Mutations in an antibody Fv designed against a Pseudomonas nuclear transport factor 2 family protein

Target sequence: MKTSHPMIAFLLASLLSCSALADDVTRENAALIQNAFNDQRAGQGGIFQLLADDVVWGVAGNSPVSGTYRSREQFMTEAVKPITDQLATPIVPSVRQIVAQGSLVVAYWDGQATAKDGSRYTNSYSWHMQLKNGRITHVTAFLDTWRLVELMN

Starting Fv, with heavy chain (HC) and light chain (LC) each numbered sequentially: VH: EVQLVESGGGLVQPGGSLRLSCAASGFSLSLFGIHWVRQAPGKGLEWVAYIKPSVSYTSYADSVKGRFTISADTSKNTAYLQMNSLRAEDTAVYYCARNGDWLALPRGSSSNLFFAYWGQGTLVTVSS VL: DIQMTQSPSSLSASVGDRVTITCRASQSIDDDLAWYQQKPGKAPKLLIYSASNLQSGVPSRFSGSRSGTDFTLTISSLQPEDFATYYCQQYYSAHRTFGQGTKVEIK

Structure prediction before any mutation:
């Protein structure tokens, strides 16, 4: 029995099928994140609606809100609210780049808002997001923490 | 201990100029903004001007725009109010004041933009 | 600018009285309201921030509350050192504004 051609073709087809599925997952996750940023820019929800209830969110660096939050509720009340309380307008995102591979999506984006004291708040972010079943389960967020210190003082 | 000490008040004729100073200690102007608030004799409080040096931001009450300039020298930890084209209605005690500490606020507080710290005031009298 | 209308402009009370001062904002300001006490010849002193939060070192007889755009400072049992002028102040907008003041005098 010649096993070289049928076995090689089956293995190649299987490898191509796995690669096509990984590309589909990557494309779907990237689109989900891009659409969430578009919704946030339009004032119609946004990225936080994709968080799993038990999300783990790490805010990197050394700021008043830097650290690890272990639920959506904790993150929203202990990190997000203190920031938004200093703002007169929502943060308007402008996505510069989305890079994705499988369950990982990295969004590089700029944000701007007006602070309650009348000054302008600007920052740049890199959010490293893990997705499972269309929900964000883990985030490591990098940003200019000095901008947060300036905003919150 | 946060302290604010105003100086530079005095008697000046209408159309004249005066510069007030607000010397800060116990905190850095590189991290916090300073307000000027005035009180005419027998009258209420009126916000005048604000500077946040960390983001190069200034703002003014309409009553003083174009005549007053707020500035800071963070190396001296001192804010200034340059008052030009003075009028009789500018006669007041001038206080400098600072925002509250956000980190010292209870959870659930909205913002720190109230005046937690005040100087003793310096009197400016504009009279011919 | 957001107008703060304070009432009454003055009141007379005795030691031990319950005193209530009100302040109305011309628009919604959330809880961004502070109360100050000022004695003659002195700088104002912060009593209350965020409408109801007591500043450190302020006696518990002082309290603040909000109903919509109406804010209330209450002194539950007036003491001799409480005779002063009281101001409310909004910090919702960048152009902070004060109420005109309420003078609390001894009866």
């Amino acid at each position: 029995m010649k096993t070289s051609h049928p076995m090689i073709a089956f293995l190649l087809a299987s490898l191509l099928s796995c690669s096509a599925l990984a590309d589909d997952v990557t494309r779907e996750n990237a689109a989900l994140i891009q659409n969430a940023f578009n919704d946030q820019r339009a004032g119609q929800g946004g990225i936080f609606q994709l968080l799993a209830d038990d999300v783990v969110w790490g805010v990197a660096g050394n700021s008043p809100v830097s650290g690890t939050y272990r639920s959506r509720e904790q993150f929203m009340t202990e990190a997000v609210k203190p920031i938004t309380d200093q703002l007169a307008t929502p943060i308007v995102p402008s996505v510069r780049q989305i890079v994705a591979q499988g369950s990982l999506v990295v969004a590089y984006w700029d944000g701007q808002a007006t602070a309650k004291d009348g000054s302008r708040y600007t920052n740049s972010y890199s959010w490293h997001m893990q997705l499972k079943n269309g929900r964000i389960t883990h985030v490591t967020a990098f940003l200019d923490t000095w901008r947060l210190v300036e905003l919150m003082n | 201990e946060v302290q604010l000490v105003e100086s530079g008040g005095g008697l000046v004729q209408p159309g004249g100029s005066l510069r007030l100073s607000c010397a800060a200690s116990g905190f850095s102007l590189s991290l916090f903004g300073i307000h000027w608030v005035r009180q005419a004799p027998g009258k209420g409080l009126e916000w005048v001007a604000y500077i946040k040096p960390s983001v190069s931001y200034t703002s003014y009450a309409d009553s003083v725009k174009g005549r007053f300039t707020i500035s800071a020298d963070t190396s001296k930890n001192t804010a200034y109010l340059q008052m030009n084209s003075l009028r009789a209605e500018d006669t007041a005690v001038y206080y400098c004041a600072r925002n509250g500490d956000w980190l010292a606020l209870p959870r659930g507080s909205s913002s720190n933009l109230f005046f937690a710290y005040w100087g003793q005031g310096t009197l400016v009298t504009v009279s011919s | 600018d957001i107008q703060m209308t304070q009432s009454p402009s003055s009141l007379s009370a005795s030691v031990g009285d319950r005193v209530t001062i009100t302040c109305r904002a011309s628009q919604s300001i959330d809880d961004d309201l502070a109360w100050y006490q000022q004695k003659p010849g002195k700088a104002p002193k912060l009593l209350i921030y965020s409408a109801s939060n007591l500043q450190s070192g302020v006696p518990s007889r002082f309290s603040g509350s909000r109903s919509g755009t109406d804010f209330t400072l209450t002194i539950s049992s007036l003491q001799p050192e409480d005779f002063a002028t009281y101001y409310c102040q909004q910090y919702y907008s960048a152009h902070r504004t004060f109420g005109q003041g309420t003078k609390v005098e001894i009866k």

All structures and effects on binding are computed predictions, not measurements.

1. HC Y50H replaces a CDR-H2 tyrosine that hydrogen-bonds to and packs against target Asp117. The variant should bind far less tightly than the reference (the best design so far, here the starting Fv). No reliable complex is obtained. Histidine can hydrogen-bond, but it is shorter and may not reach the carboxylate as the tyrosine hydroxyl does.

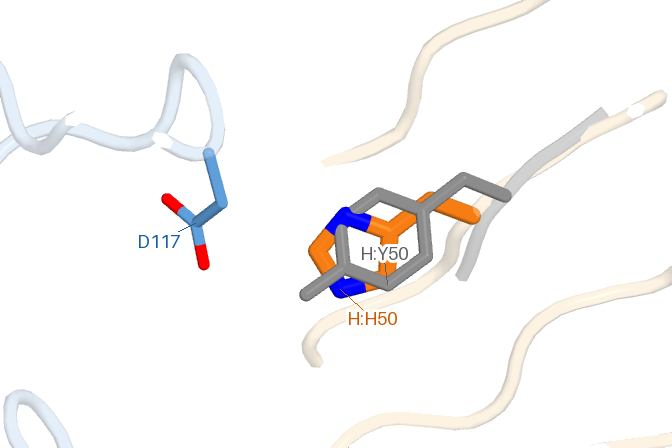
HC Y50H beside target Asp117, with the old side chain in gray, the new one in orange and target residues in blue. Dashes in these pictures mark polar contacts in a single prediction; the text goes by what most predictions agree on, which may be fewer bonds.

2. HC Y57S replaces a CDR-H2 tyrosine lying against target Gly118 and Ser119. After this mutation, the Fv is predicted to bind much more loosely, and its placement becomes uncertain. Glycine leaves backbone exposed for a flat ring to rest on, and serine is probably too small to cover that surface.

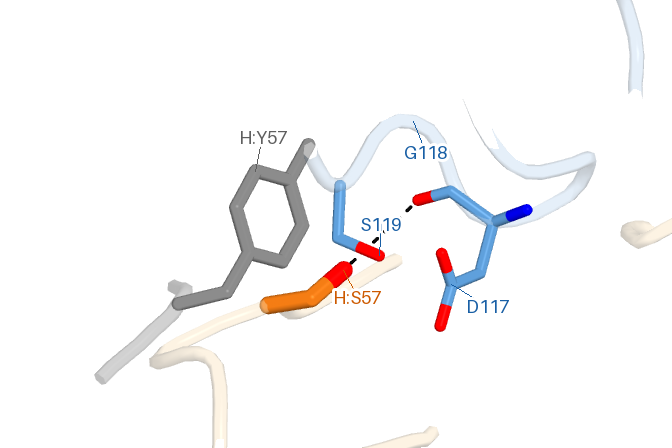
HC Y57S with target Asp117, Gly118 and Ser119.

3. HC F32N, R107N and N112L are combined. In CDR-H1, Phe32 packs on target Asn153; in CDR-H3, Arg107 forms a salt bridge with target Glu78, and Asn112 grazes target Gln86, Met152 and Asn153. The variant's predicted binding falls far below that of the reference. No dependable binding mode emerges. Lost aromatic packing or a leucine among polar groups could contribute, but the effects cannot be separated.

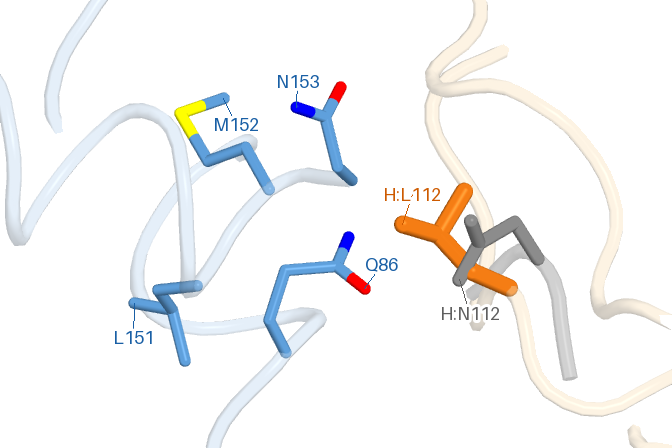
HC N112L with target Gln86, Leu151, Met152 and Asn153.

4. HC S111T alters a CDR-H3 serine in marginal contact with target Asp85, Gln86 and Lys116. Taken on its own, the mutation appears about neutral for predicted binding, and it is not retained. The threonine packs on target Gln86. It keeps the hydroxyl and adds only a methyl group, which seems to fit without benefit.

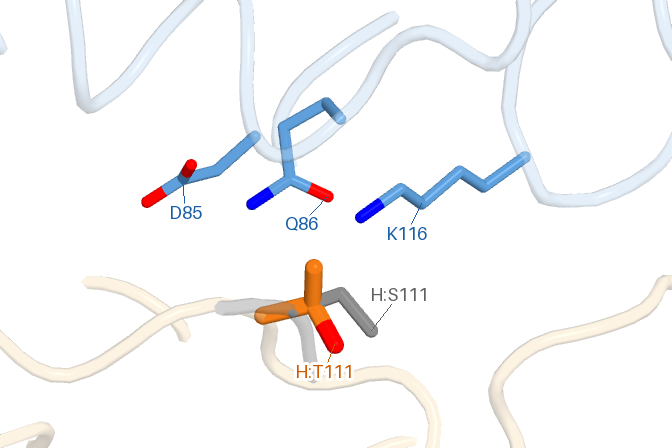
HC S111T with target Asp85, Gln86 and Lys116.

5. HC L31T, S110K and N112Y change the CDR-H1 leucine that packs on target Trp146, a CDR-H3 serine that brushes target Asp85 and Gln86, and the lightly engaged Asn112. The model estimates that together they greatly diminish binding. The Fv cannot be placed with confidence. Threonine offers the tryptophan less hydrophobic surface, and the two larger residues may crowd the loop.

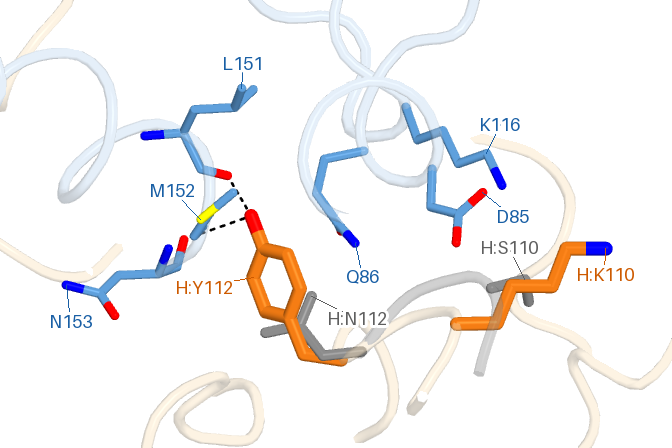
HC N112Y and S110K with target Asp85, Gln86, Lys116 and Leu151 to Asn153.

6. HC Y50P, K52R and S54R all lie in CDR-H2. Tyr50 hydrogen-bonds to target Asp117, Lys52 forms a salt bridge with that aspartate and bonds to the backbone of target Glu150, and Ser54 packs on Glu150. Set against the reference, the variant is a far weaker predicted binder, with no well-defined complex. Although arginines suit acidic partners in principle, they are bulky, and proline removes the hydroxyl and may distort the backbone.

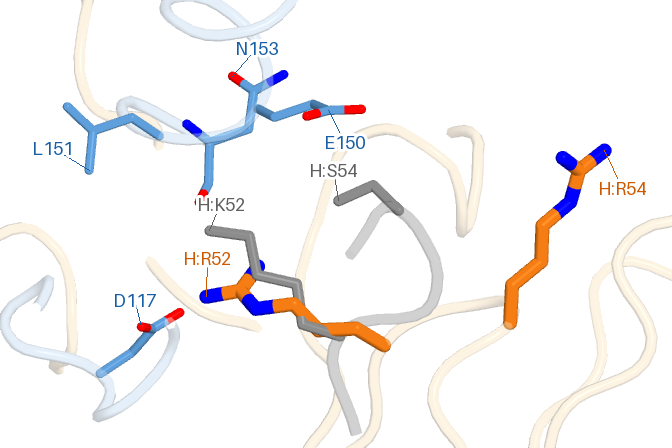
HC K52R and S54R, overlaid on the reference pose, with target Asp117, Glu150, Leu151 and Asn153.

7. HC N99R and W102F, in CDR-H3, accompany LC S93F, in CDR-L3. HC Asn99 has no persistent target contact, HC Trp102 packs on target Pro64, Pro82 and Met152, and LC Ser93 only skims target Lys116. The variant should bind more tightly than the reference, and all three mutations are carried forward. HC Arg99 hydrogen-bonds to target Gln86 and the backbone of Leu151 and Asn153, and packs on Asn153. Both phenylalanines keep their predecessors' contacts. The arginine is a plausible source of the gain, since its long, positive side chain suits the carbonyls at the end of a helix, but it is not tested alone.

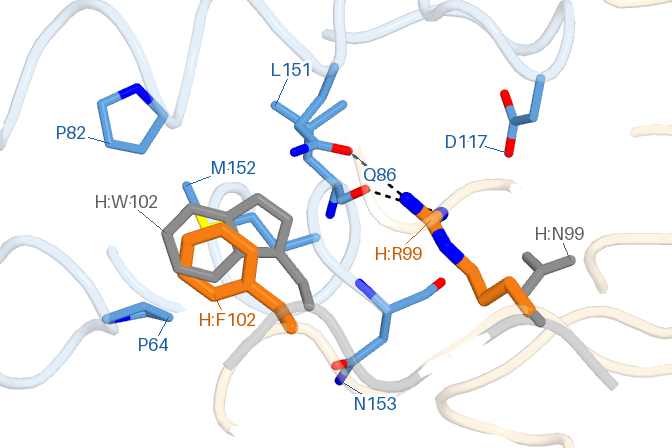
HC W102F and N99R with target Pro64, Pro82, Gln86 and Leu151 to Asn153.

8. LC D32F replaces a CDR-L1 aspartate that forms a salt bridge with target Lys116. After this mutation, the Fv is expected to bind more tightly, and the variant becomes the reference. The ring packs on target Asp85 and Lys116. Elsewhere, HC Asn112 gains a hydrogen bond to target Gln86, while HC Lys52 loses one to the backbone of target Asn153. Packing along the lysine's aliphatic chain may be worth more than the salt bridge, and removing a negative charge near Asp85 may also help.

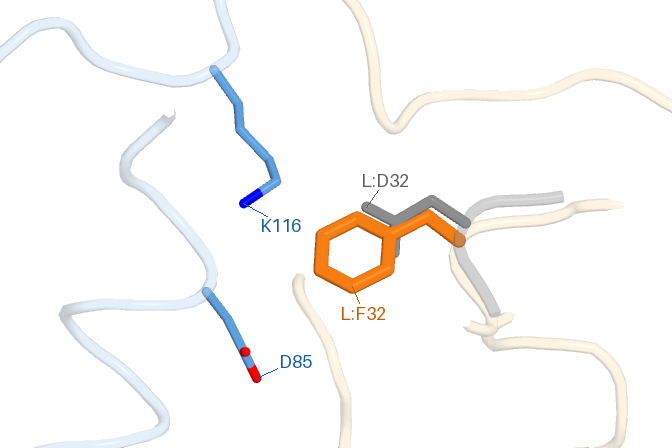
LC D32F with target Asp85 and Lys116.

9. HC Y50F, S111T and L113T alter the tyrosine bonded to target Asp117 and two CDR-H3 residues that pack on target Asp85 and Lys116, respectively. The variant's modelled binding underperforms the reference. HC Phe50 still packs on Asp117 but cannot hydrogen-bond, and both threonines make only glancing contact, with HC Thr113 no longer touching Lys116. Because S111T was neutral earlier, albeit in a different background, the lost hydroxyl and leucine packing are the likelier causes.

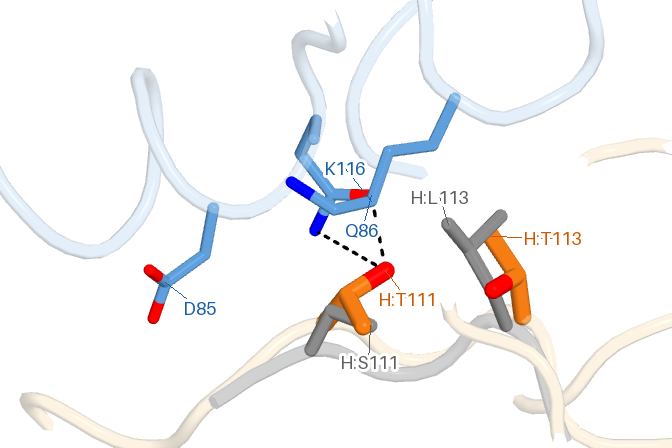
HC S111T and L113T with target Asp85, Gln86 and Lys116.

10. HC S30H, Y50N and F102I change a CDR-H1 serine with no lasting target contact, the tyrosine at target Asp117, and the ring against target Pro64, Pro82 and Met152. Taken together, they appear to strongly disfavor predicted binding. The complex is left unresolved. Asparagine lacks the reach of tyrosine, and branched isoleucine may match the prolines less well than a flat ring does.

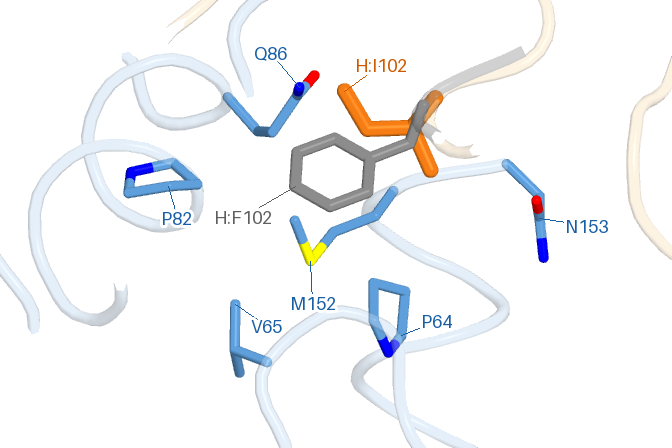
HC F102I with target Pro64, Val65, Pro82 and Met152.

11. HC R107T is paired with LC A94K. HC Arg107 forms the salt bridge with target Glu78, while LC Ala94, in CDR-L3, packs on target Asp117 and shares a main-chain hydrogen bond with target Lys116. The model estimates that the pair boosts binding, and both enter the reference. HC Thr107 makes no regular target contact. LC Lys94 keeps the alanine's interactions and extends its packing to target Gly118. HC Lys52 also regains its bond to the target Asn153 backbone, and HC Arg99 now packs on target Met152. The Glu78 salt bridge thus seems dispensable, and the longer lysine may help by covering more of the target, although neither mutation is isolated.

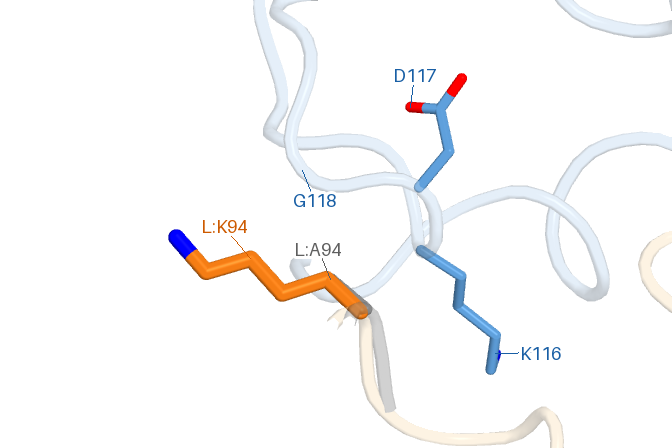
LC A94K with target Lys116, Asp117 and Gly118.

12. HC G33L and N112L replace a CDR-H1 glycine without steady target contact and the asparagine that now hydrogen-bonds to target Gln86 and the Met152 backbone. Set against the reference, the variant is predicted to be a much weaker binder. No trustworthy pose is found. Leucine cannot make the asparagine's side-chain hydrogen bonds, and there may be no room for it in place of glycine.

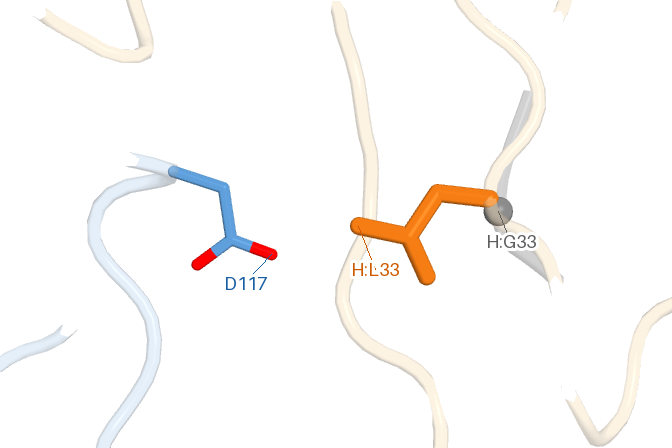
HC G33L, overlaid on the reference pose, with target Asp117.

13. HC Y57R and L113F are combined with LC Y92L. HC Tyr57 covers target Gly118 and Ser119, while HC Leu113 and LC Tyr92, in CDR-L3, both pack on target Lys116. The variant should bind far less tightly than the reference. Its position on the target is ambiguous. Two rings are lost and another is introduced beside Lys116, which may spoil the fit at either site.

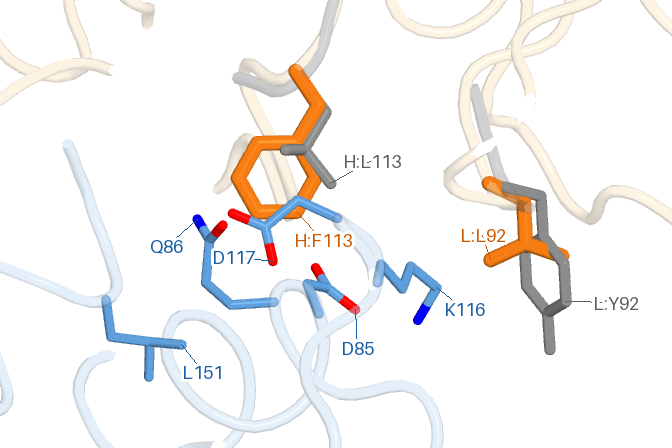
HC L113F and LC Y92L, overlaid on the reference pose, with target Asp85, Gln86, Lys116 and Asp117.

14. HC K52G, Y57M and S109E change the lysine linking target Asp117 to the Glu150 and Asn153 backbone, the tyrosine over target Gly118 and Ser119, and a CDR-H3 serine whose backbone hydrogen-bonds to target Lys81. After these mutations, the Fv is expected to bind far more loosely, and no convincing complex forms. Glycine cannot supply any of the lysine's side-chain bonds, and flexible methionine is probably a poor substitute for a ring.

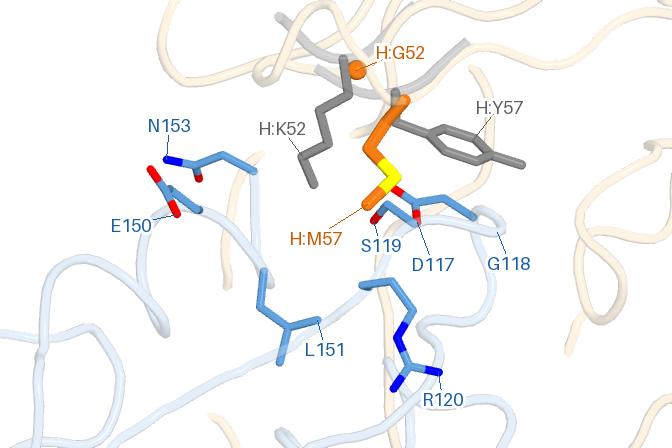
HC K52G and Y57M, overlaid on the reference pose, with target Asp117 to Arg120, Glu150 and Asn153.

15. HC R99A and S109D replace the arginine that engages target Gln86 and Leu151 to Asn153, and the serine at target Lys81. The variant's computed binding falls well short of the reference, and its docking is unreliable. Alanine cannot maintain the arginine's hydrogen bonds, which fits an important role for that residue. An aspartate close to target Asp85 could also be responsible.

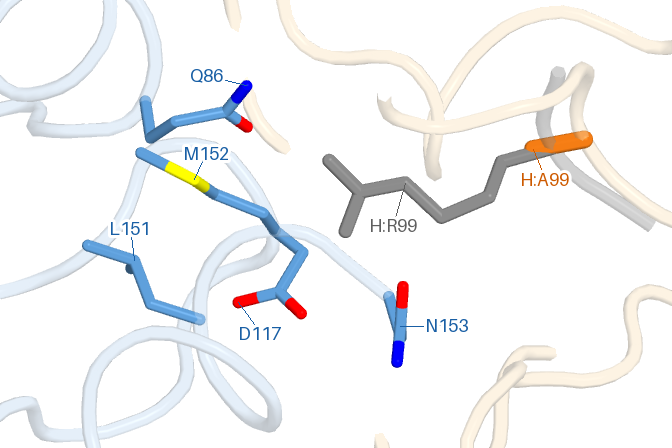
HC R99A, overlaid on the reference pose, with target Gln86 and Leu151 to Asn153.

16. HC L31I, Y50I and S110L alter the leucine on target Trp146, the tyrosine at target Asp117, and a serine at the fringe of target Asp85. Taken together, they appear highly unfavorable for predicted binding. The model settles on no clear arrangement. Isoleucine at position 50 cannot hydrogen-bond to the aspartate, a plausible cause, though the other two mutations may contribute.

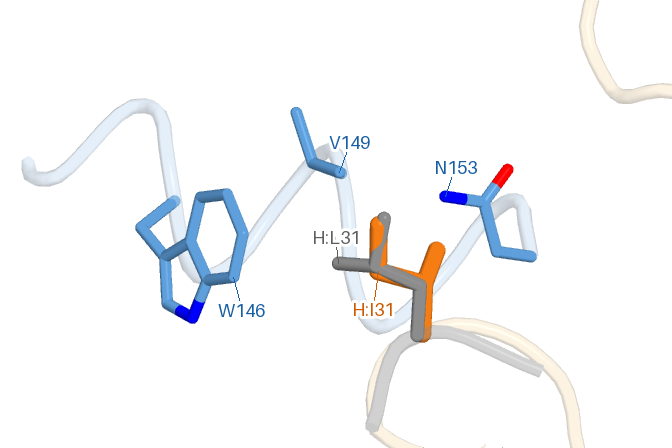
HC L31I, overlaid on the reference pose, with target Trp146, Val149 and Asn153.

The best design is variant 11, carrying HC N99R, W102F and R107T and LC D32F, S93F and A94K. Its interface is confidently modelled, and it is predicted to bind far better than the starting Fv.

Final sequence: VH: EVQLVESGGGLVQPGGSLRLSCAASGFSLSLFGIHWVRQAPGKGLEWVAYIKPSVSYTSYADSVKGRFTISADTSKNTAYLQMNSLRAEDTAVYYCARRGDFLALPTGSSSNLFFAYWGQGTLVTVSS VL: DIQMTQSPSSLSASVGDRVTITCRASQSIDDFLAWYQQKPGKAPKLLIYSASNLQSGVPSRFSGSRSGTDFTLTISSLQPEDFATYYCQQYYFKHRTFGQGTKVEIK

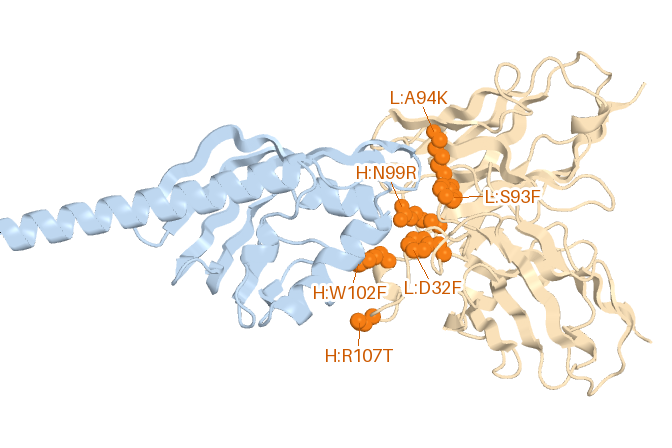
The final complex, with the target in pale blue, the Fv in pale orange and side chains that differ from the start as orange spheres.

The predictions favor a binder that grips the target from Lys116 to Ser119. Asp117 is best met by the hydroxyl of HC Tyr50 and the charge of HC Lys52, and Gly118 and Ser119 by the ring of HC Tyr57, with LC Lys94 packing alongside. Target Lys116 suits aromatic and aliphatic packing from LC Phe32, LC Tyr92 and HC Leu113, with phenylalanine preferred to a salt-bridging aspartate at LC position 32.

Target Gln86 and the backbone from Leu151 to Asn153 call for hydrogen-bond donors, supplied by HC Arg99 and Asn112. The favored designs also keep an aromatic ring at HC position 102 against target Pro64, Pro82 and Met152, HC Leu31 on target Trp146, and HC Phe32 on target Asn153. A salt bridge to target Glu78 appears unnecessary.

The clearest changes to avoid are replacements of HC Tyr50 or Tyr57, each of which sharply lowers predicted binding as a single mutation. Removing HC Lys52 or Arg99, or placing bulky or charged residues at HC positions 109, 110 and 112, also looks unfavorable, although that evidence comes only from combined mutations.